The target was a bacterial YopX protein domain-containing protein.

Target sequence: MSFKNWGNKEASLEALYLLDSAFLEPGEEYLRLISKKEDENSLRYVVDNGQGDLLDVIFTREAVLVRGFDHENELNALSAGSDKSVVEQIYSGEAAKFRSYFLPDEIEQTTFFIWYDGIEHQNLVGSSDGGRWLLGYAFDDFAKFSEFVKGYYEIDFDDEMLKKLYEKGELEKEKLKEIR

Starting minibinder sequence: GEGYKTYQEKRAIFVQLAPRVLEIIKDDPDAPIPQALIDEHAEKFGVSVETVELLIGIVRRKAR

Here is the predicted structure of the unmutated complex.
Amino acid sequence: MSFKNWGNKEASLEALYLLDSAFLEPGEEYLRLISKKEDENSLRYVVDNGQGDLLDVIFTREAVLVRGFDHENELNALSAGSDKSVVEQIYSGEAAKFRSYFLPDEIEQTTFFIWYDGIEHQNLVGSSDGGRWLLGYAFDDFAKFSEFVKGYYEIDFDDEMLKKLYEKGELEKEKLKEIR
Amino acid sequence: GEGYKTYQEKRAIFVQLAPRVLEIIKDDPDAPIPQALIDEHAEKFGVSVETVELLIGIVRRKAR
């Protein structure tokens, strides 16, 4: 299960955050793919693909919390004609205690919610997984990370630069400028 | 959806869209965006009207 190795996924999200932040020019914040927020008790990454989909990952002391919003998913409660009780089912039972990590609008923008406290938990609604393809933004494999960033930015980044970033959190900004 | 727009594709859409939205909302952050502008960009970039509306929302949030 990809969630077994959330340490690698955390490092991957940080690597993506560092690359995206260095790639953005002044005034381009609206193009940001991934944002980061850290406080004393939690570390949060939000991936926003700019097409209406979100992957929201919060590393807390008690669990890793994962909120996904696939705007085209059948579980999207904000769509016309949608079942508004879907979000209540997603956050029911043991999941309910984690609602306080999210704003009301964020709760409404949920098509899947996963929490990991040593094992993976999720309240499934019907036969849909809620758009778990979004978990692909939390890479646990360098080859997939490399393939994604080369495709997304449309740049053939130096593999050694990407490896140093992925494995050590070190971005060679001078090389990035030369390749761009 | 399953795929994504590349950085350059997103930038091309935003470069065209953002200045027009910013001009409309410069004095009122909640000013309505004309449907014709939304339809124009959806057709031009091969994306849904819903996608353009989401991009407009991003421009509004960043302008605040």

All structures and binding outcomes below are predictions, with no experimental measurements behind them.

## Mutant 1

Binder Tyr7 to Phe had no appreciable effect on predicted binding, and the starting design remained the parent sequence. This helix 1 residue lost its hydrogen bond to target Glu28. It still packed against target Phe23, Leu31, Tyr152 and Tyr153, now joined by Leu24, and kept its backbone hydrogen bond with Tyr152, suggesting that the ring mattered more than the hydroxyl.

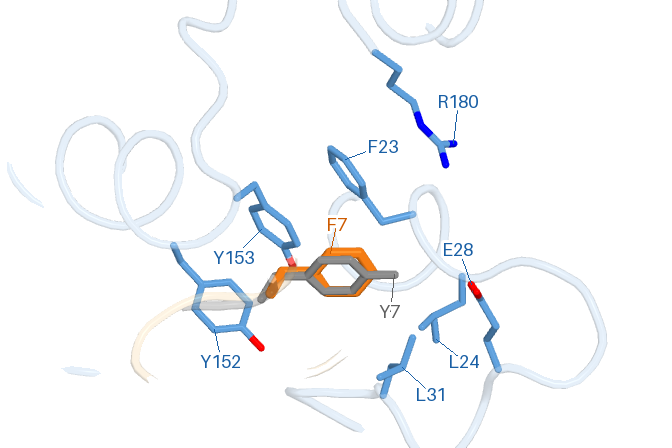
Tyr7 to Phe, with the old side chain in gray, the new one in orange and target residues, including Phe23, Glu28 and Tyr152, in blue. Here and below, any dashes link polar atoms that lie close in one sampled model; the text counts only contacts that most of the models share.

## Mutant 2

In the calculations, Glu50 to Lys appeared neutral and was not kept. Binder Glu50, in helix 3, only grazed target His71, and lysine only grazed target Gln109. Contacts shifted elsewhere, but the charge reversal brought no net benefit.

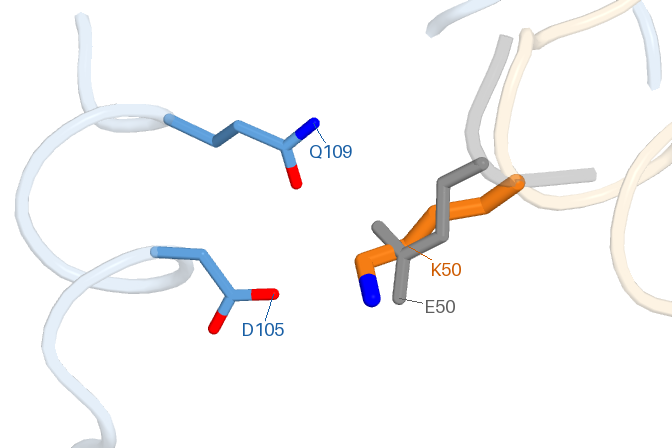
Glu50 to Lys near target Asp105 and Gln109, with the old binder superimposed on the new pose.

## Mutant 3

Gly1 to Trp was modelled as probably making no difference and was dropped. The binder's first residue gave up a backbone hydrogen bond to target Glu72, and the large indole found no stable partner.

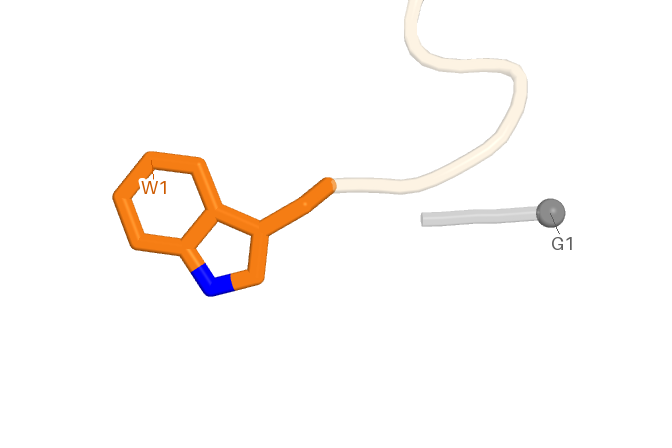
Gly1 to Trp, with the old binder superimposed on the new pose and no target residue close enough to show.

## Mutant 4

The Lys62 to Glu mutant showed essentially no change in computed affinity and was set aside. Both side chains lay against target Glu29 and Tyr30 from helix 3, suggesting that this contact depended little on charge.

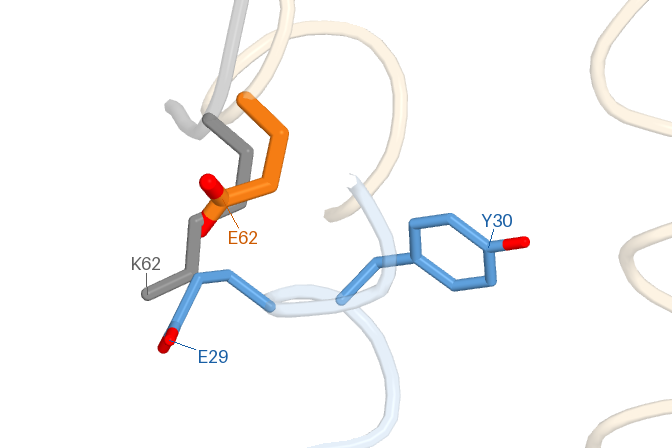
Lys62 to Glu beside target Glu29 and Tyr30.

## Mutant 5

Phe14 to Leu improved predicted binding and entered the parent sequence. Leucine preserved the packing of helix 1 against target Tyr30 and Leu31. Binder Ala18 now also reached target Tyr30, and binder Tyr7 moved its hydrogen bond from target Glu28 to the backbone of target Phe23. The smaller hydrophobic side chain may have let the helix settle more snugly.

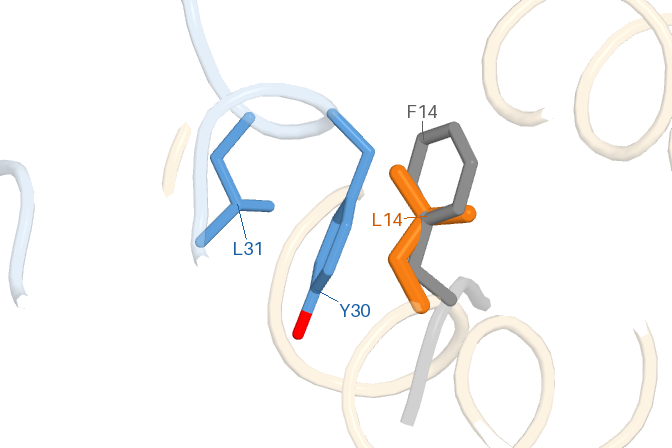
Phe14 to Leu beside target Tyr30 and Leu31.

## Mutant 6

In the model, Arg64 to His appeared neutral and was not retained. Neither residue made a lasting target contact from the binder's C terminus.

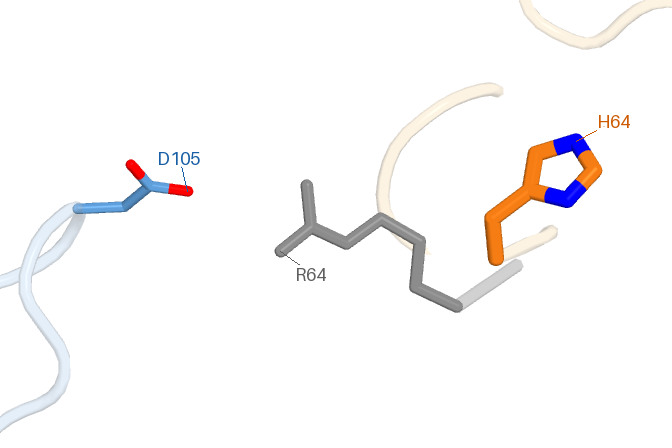
Arg64 to His, shown with target Asp105.

## Mutant 7

Arg61 to Tyr was predicted to be a probable tie with the parent sequence, which stayed unchanged. The mutation removed a salt bridge from helix 3 to target Asp48, and tyrosine supplied no steady replacement. That ion pair apparently contributed little.

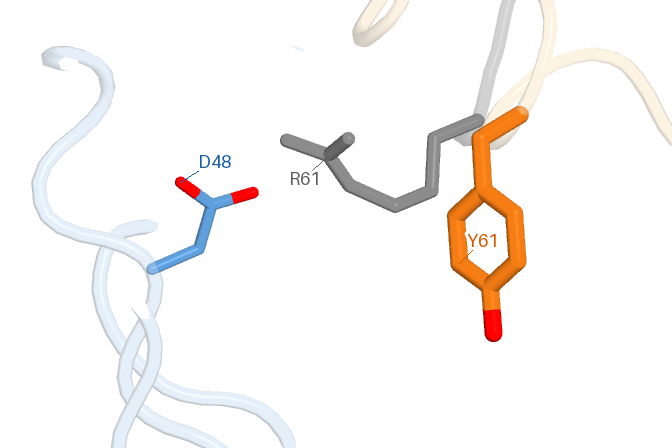
Arg61 to Tyr near target Asp48.

## Mutant 8

Lys62 to Arg left computed affinity about the same and was not adopted. Arginine kept the packing against target Glu29 and Tyr30, added contact with target Arg32, and hydrogen-bonded to that residue's backbone and to target Ser35. The extra contacts did not translate into an advantage.

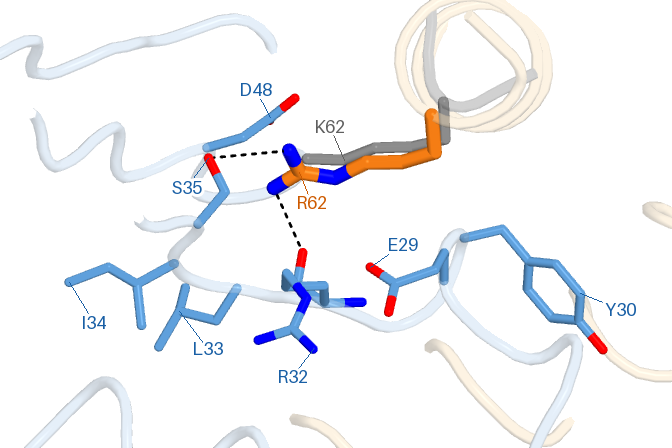
Lys62 to Arg among target residues including Glu29, Tyr30, Arg32 and Ser35.

## Mutant 9

Tyr7 to Glu greatly weakened predicted binding and was rejected. Tyrosine had nestled among target Phe23, Leu31, Tyr152 and Tyr153, whereas the mutant could not be reliably placed on the target. A carboxylate was probably a poor substitute for a ring in this largely hydrophobic site, where a charge would be costly to bury.

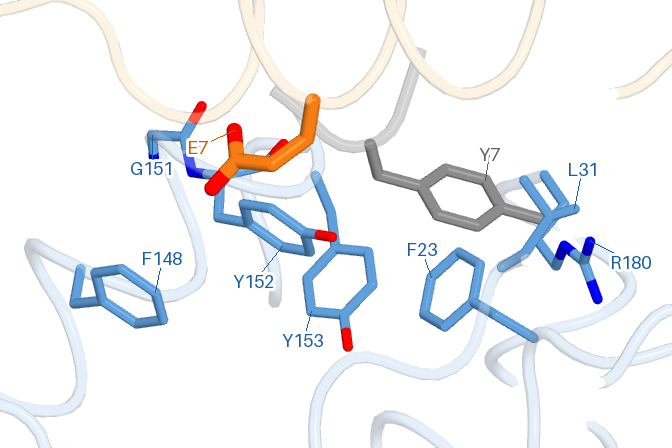
Tyr7 to Glu superimposed on the earlier design's pose, with target residues including Phe23, Leu31, Tyr152 and Tyr153.

## Mutant 10

In the calculations, Lys5 to Leu appeared to boost binding and was carried forward. Lysine, in the binder's N-terminal loop, had only brushed target Gln51 and Tyr152. Leucine packed against Gln51 and made a backbone hydrogen bond to it. Binder Gly3 and Tyr4 also gained contacts with Gln51, although binder Lys10 lost a hydrogen bond to target Leu31. Leucine may have helped seat the whole loop.

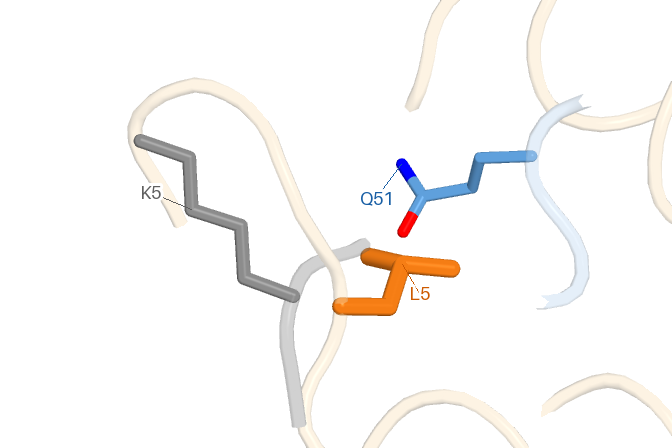
Lys5 to Leu beside target Gln51.

## Mutant 11

Arg11 to Tyr was modelled as a probable impairment and was discarded. This helix 1 position kept its contact with target Leu31 but lost a salt bridge to target Glu28, while binder Gly3 and Leu5 lost their backbone hydrogen bonds to target Gln51. The salt bridge need not have been the cause, since the bulky ring may have disturbed the seating of the loop.

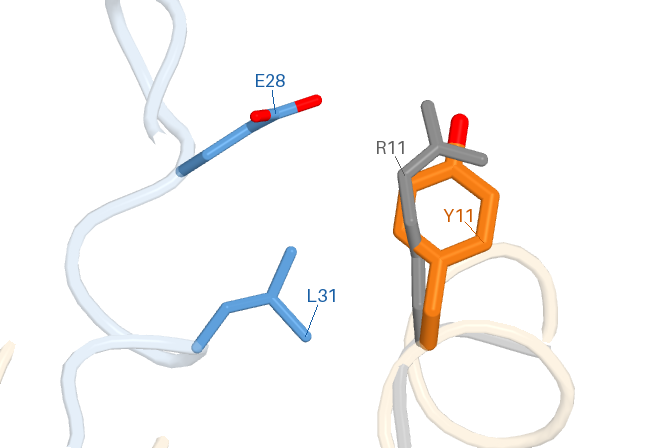
Arg11 to Tyr beside target Glu28 and Leu31.

## Mutant 12

The Ile58 to Ser mutant showed a gain in computed affinity and became the parent sequence. Isoleucine, in helix 3, had rested against target Tyr30 and Gly50. Serine kept the Gly50 contact and hydrogen-bonded to target Asp48, while binder Leu55 gained packing and a backbone-to-backbone hydrogen bond with Gly50. A small polar residue probably let the helix approach this target loop more closely.

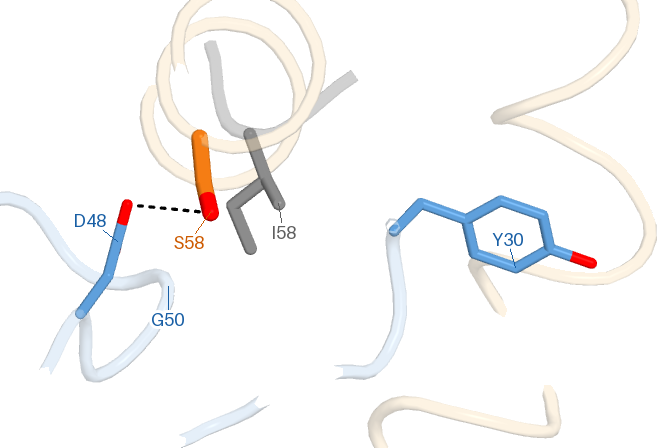
Ile58 to Ser with target Tyr30, Asp48 and Gly50.

## Mutant 13

Leu22 to Ile had no evident effect on predicted binding and was not kept. Both isomers merely skimmed target Tyr30 from helix 1, consistent with a peripheral position.

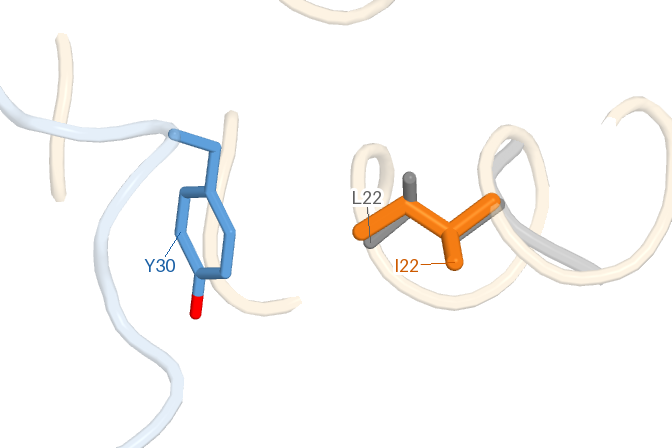
Leu22 to Ile near target Tyr30.

## Mutant 14

In the model, Arg11 to Lys appeared neutral, so arginine stayed. Lysine maintained the packing against target Leu31 without the salt bridge to target Glu28, suggesting that the bridge was dispensable.

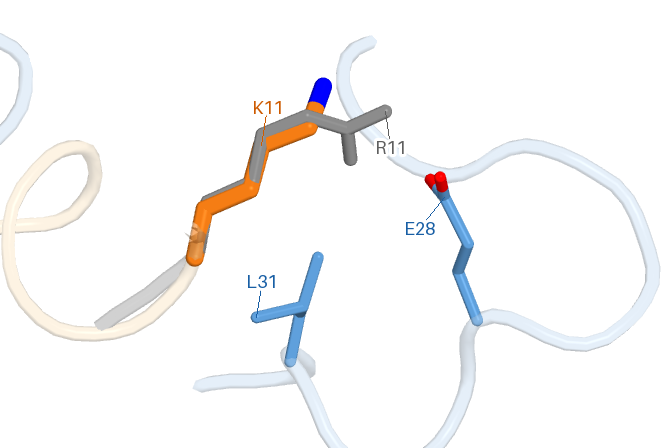
Arg11 to Lys beside target Glu28 and Leu31.

## Mutant 15

Tyr4 to Asp was predicted to make little difference and was dropped. The binder loop exchanged packing against target Trp133 for glancing contacts with target Asn49, Gln51 and Tyr137. An aromatic ring seemed unnecessary here.

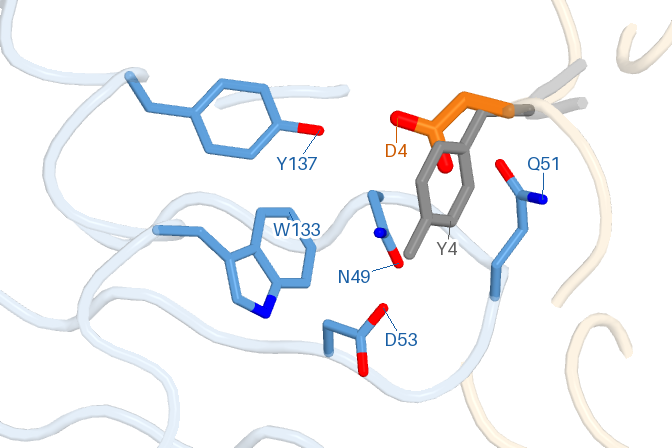
Tyr4 to Asp with target Asn49, Gln51, Asp53, Trp133 and Tyr137.

## Mutant 16

Leu22 to Thr gave essentially no change in computed affinity and was set aside. The marginal contact with target Tyr30 disappeared, while binder Lys62 gained a hydrogen bond to that residue's backbone. Position 22 apparently did not need to be hydrophobic.

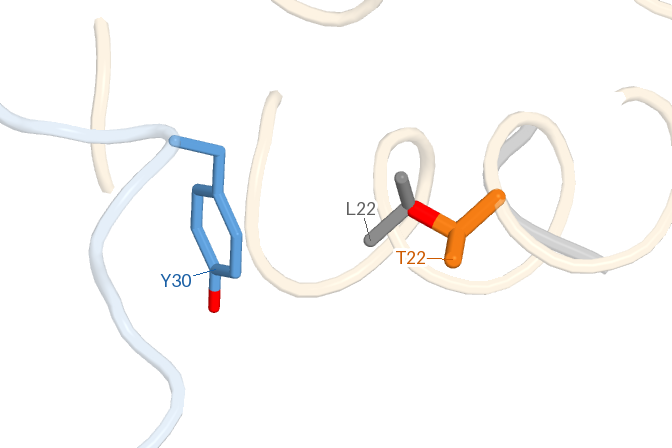
Leu22 to Thr near target Tyr30.

## Mutant 17

Tyr7 to Phe, repeated in the updated parent sequence, again left predicted binding about the same and was not adopted. The hydrogen bond to the backbone of target Phe23 was lost, but the ring's packing and the backbone bond with target Tyr152 persisted. The hydroxyl thus seemed optional in both backgrounds.

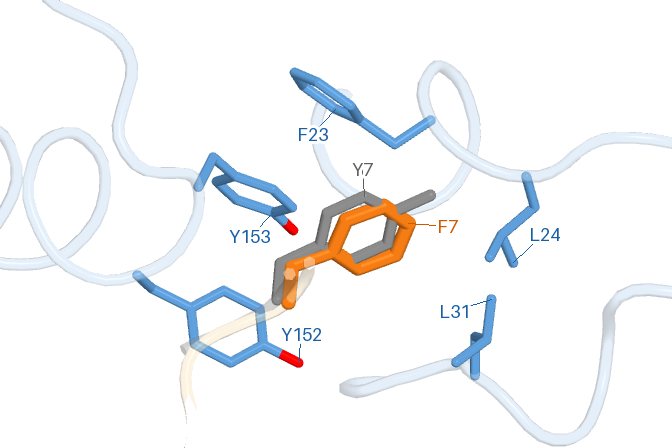
Tyr7 to Phe among target Phe23, Leu24, Leu31, Tyr152 and Tyr153.

## Mutant 18

In the calculations, Arg11 to Val appeared neutral and was not retained. Valine still packed against target Leu31 but could not pair with target Glu28. Because lysine, valine and tyrosine all lost that salt bridge, the penalty for tyrosine more plausibly reflected its shape, although it was tested in an earlier parent sequence.

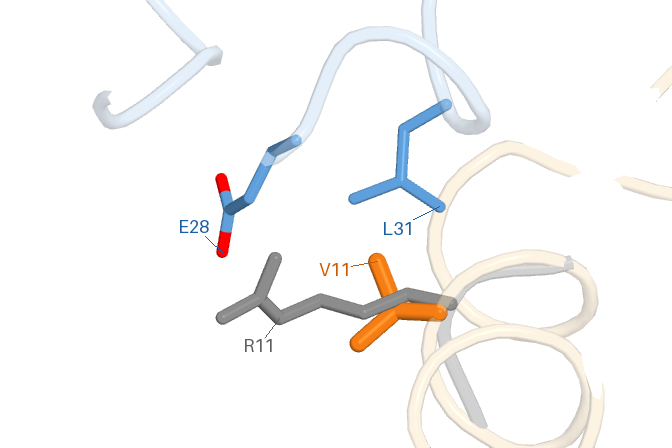
Arg11 to Val beside target Glu28 and Leu31.

## Final design and target preferences

The best design combined Lys5 to Leu, Phe14 to Leu and Ile58 to Ser. Its predicted binding was far better than that of the starting design, and its interface was modelled with confidence.

Final sequence: GEGYLTYQEKRAILVQLAPRVLEIIKDDPDAPIPQALIDEHAEKFGVSVETVELLIGSVRRKAR

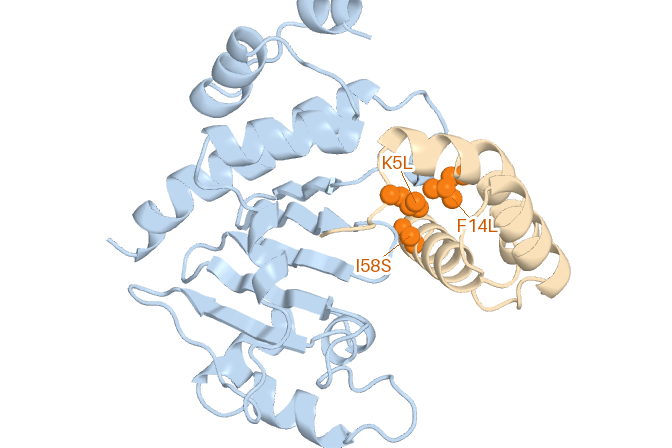
The final complex, with the target in pale blue, the binder in pale orange and side chains that differ from the start as orange spheres.

The predictions favored an aromatic anchor, Tyr or Phe, at binder position 7, set among target Phe23, Leu31, Tyr152 and Tyr153. Around it, they preferred leucine over phenylalanine at position 14 against target Tyr30 and Leu31, leucine over lysine at position 5 against target Gln51, and a small hydrogen-bonding serine at position 58 beside target Asp48 and Gly50. Binder Thr6, Gln8, Lys10, Ala18, Leu54 and Leu55 also lined the interface but were never varied.

The substitutions to avoid were an acidic residue at binder position 7 and, less severely, tyrosine at position 11, where Arg, Lys and Val performed alike. The mutations tried at binder positions 1, 4, 22, 50, 61, 62 and 64 mattered little. Overall, the predictions appeared to favor close fit and well-seated backbone over greater bulk or individual salt bridges.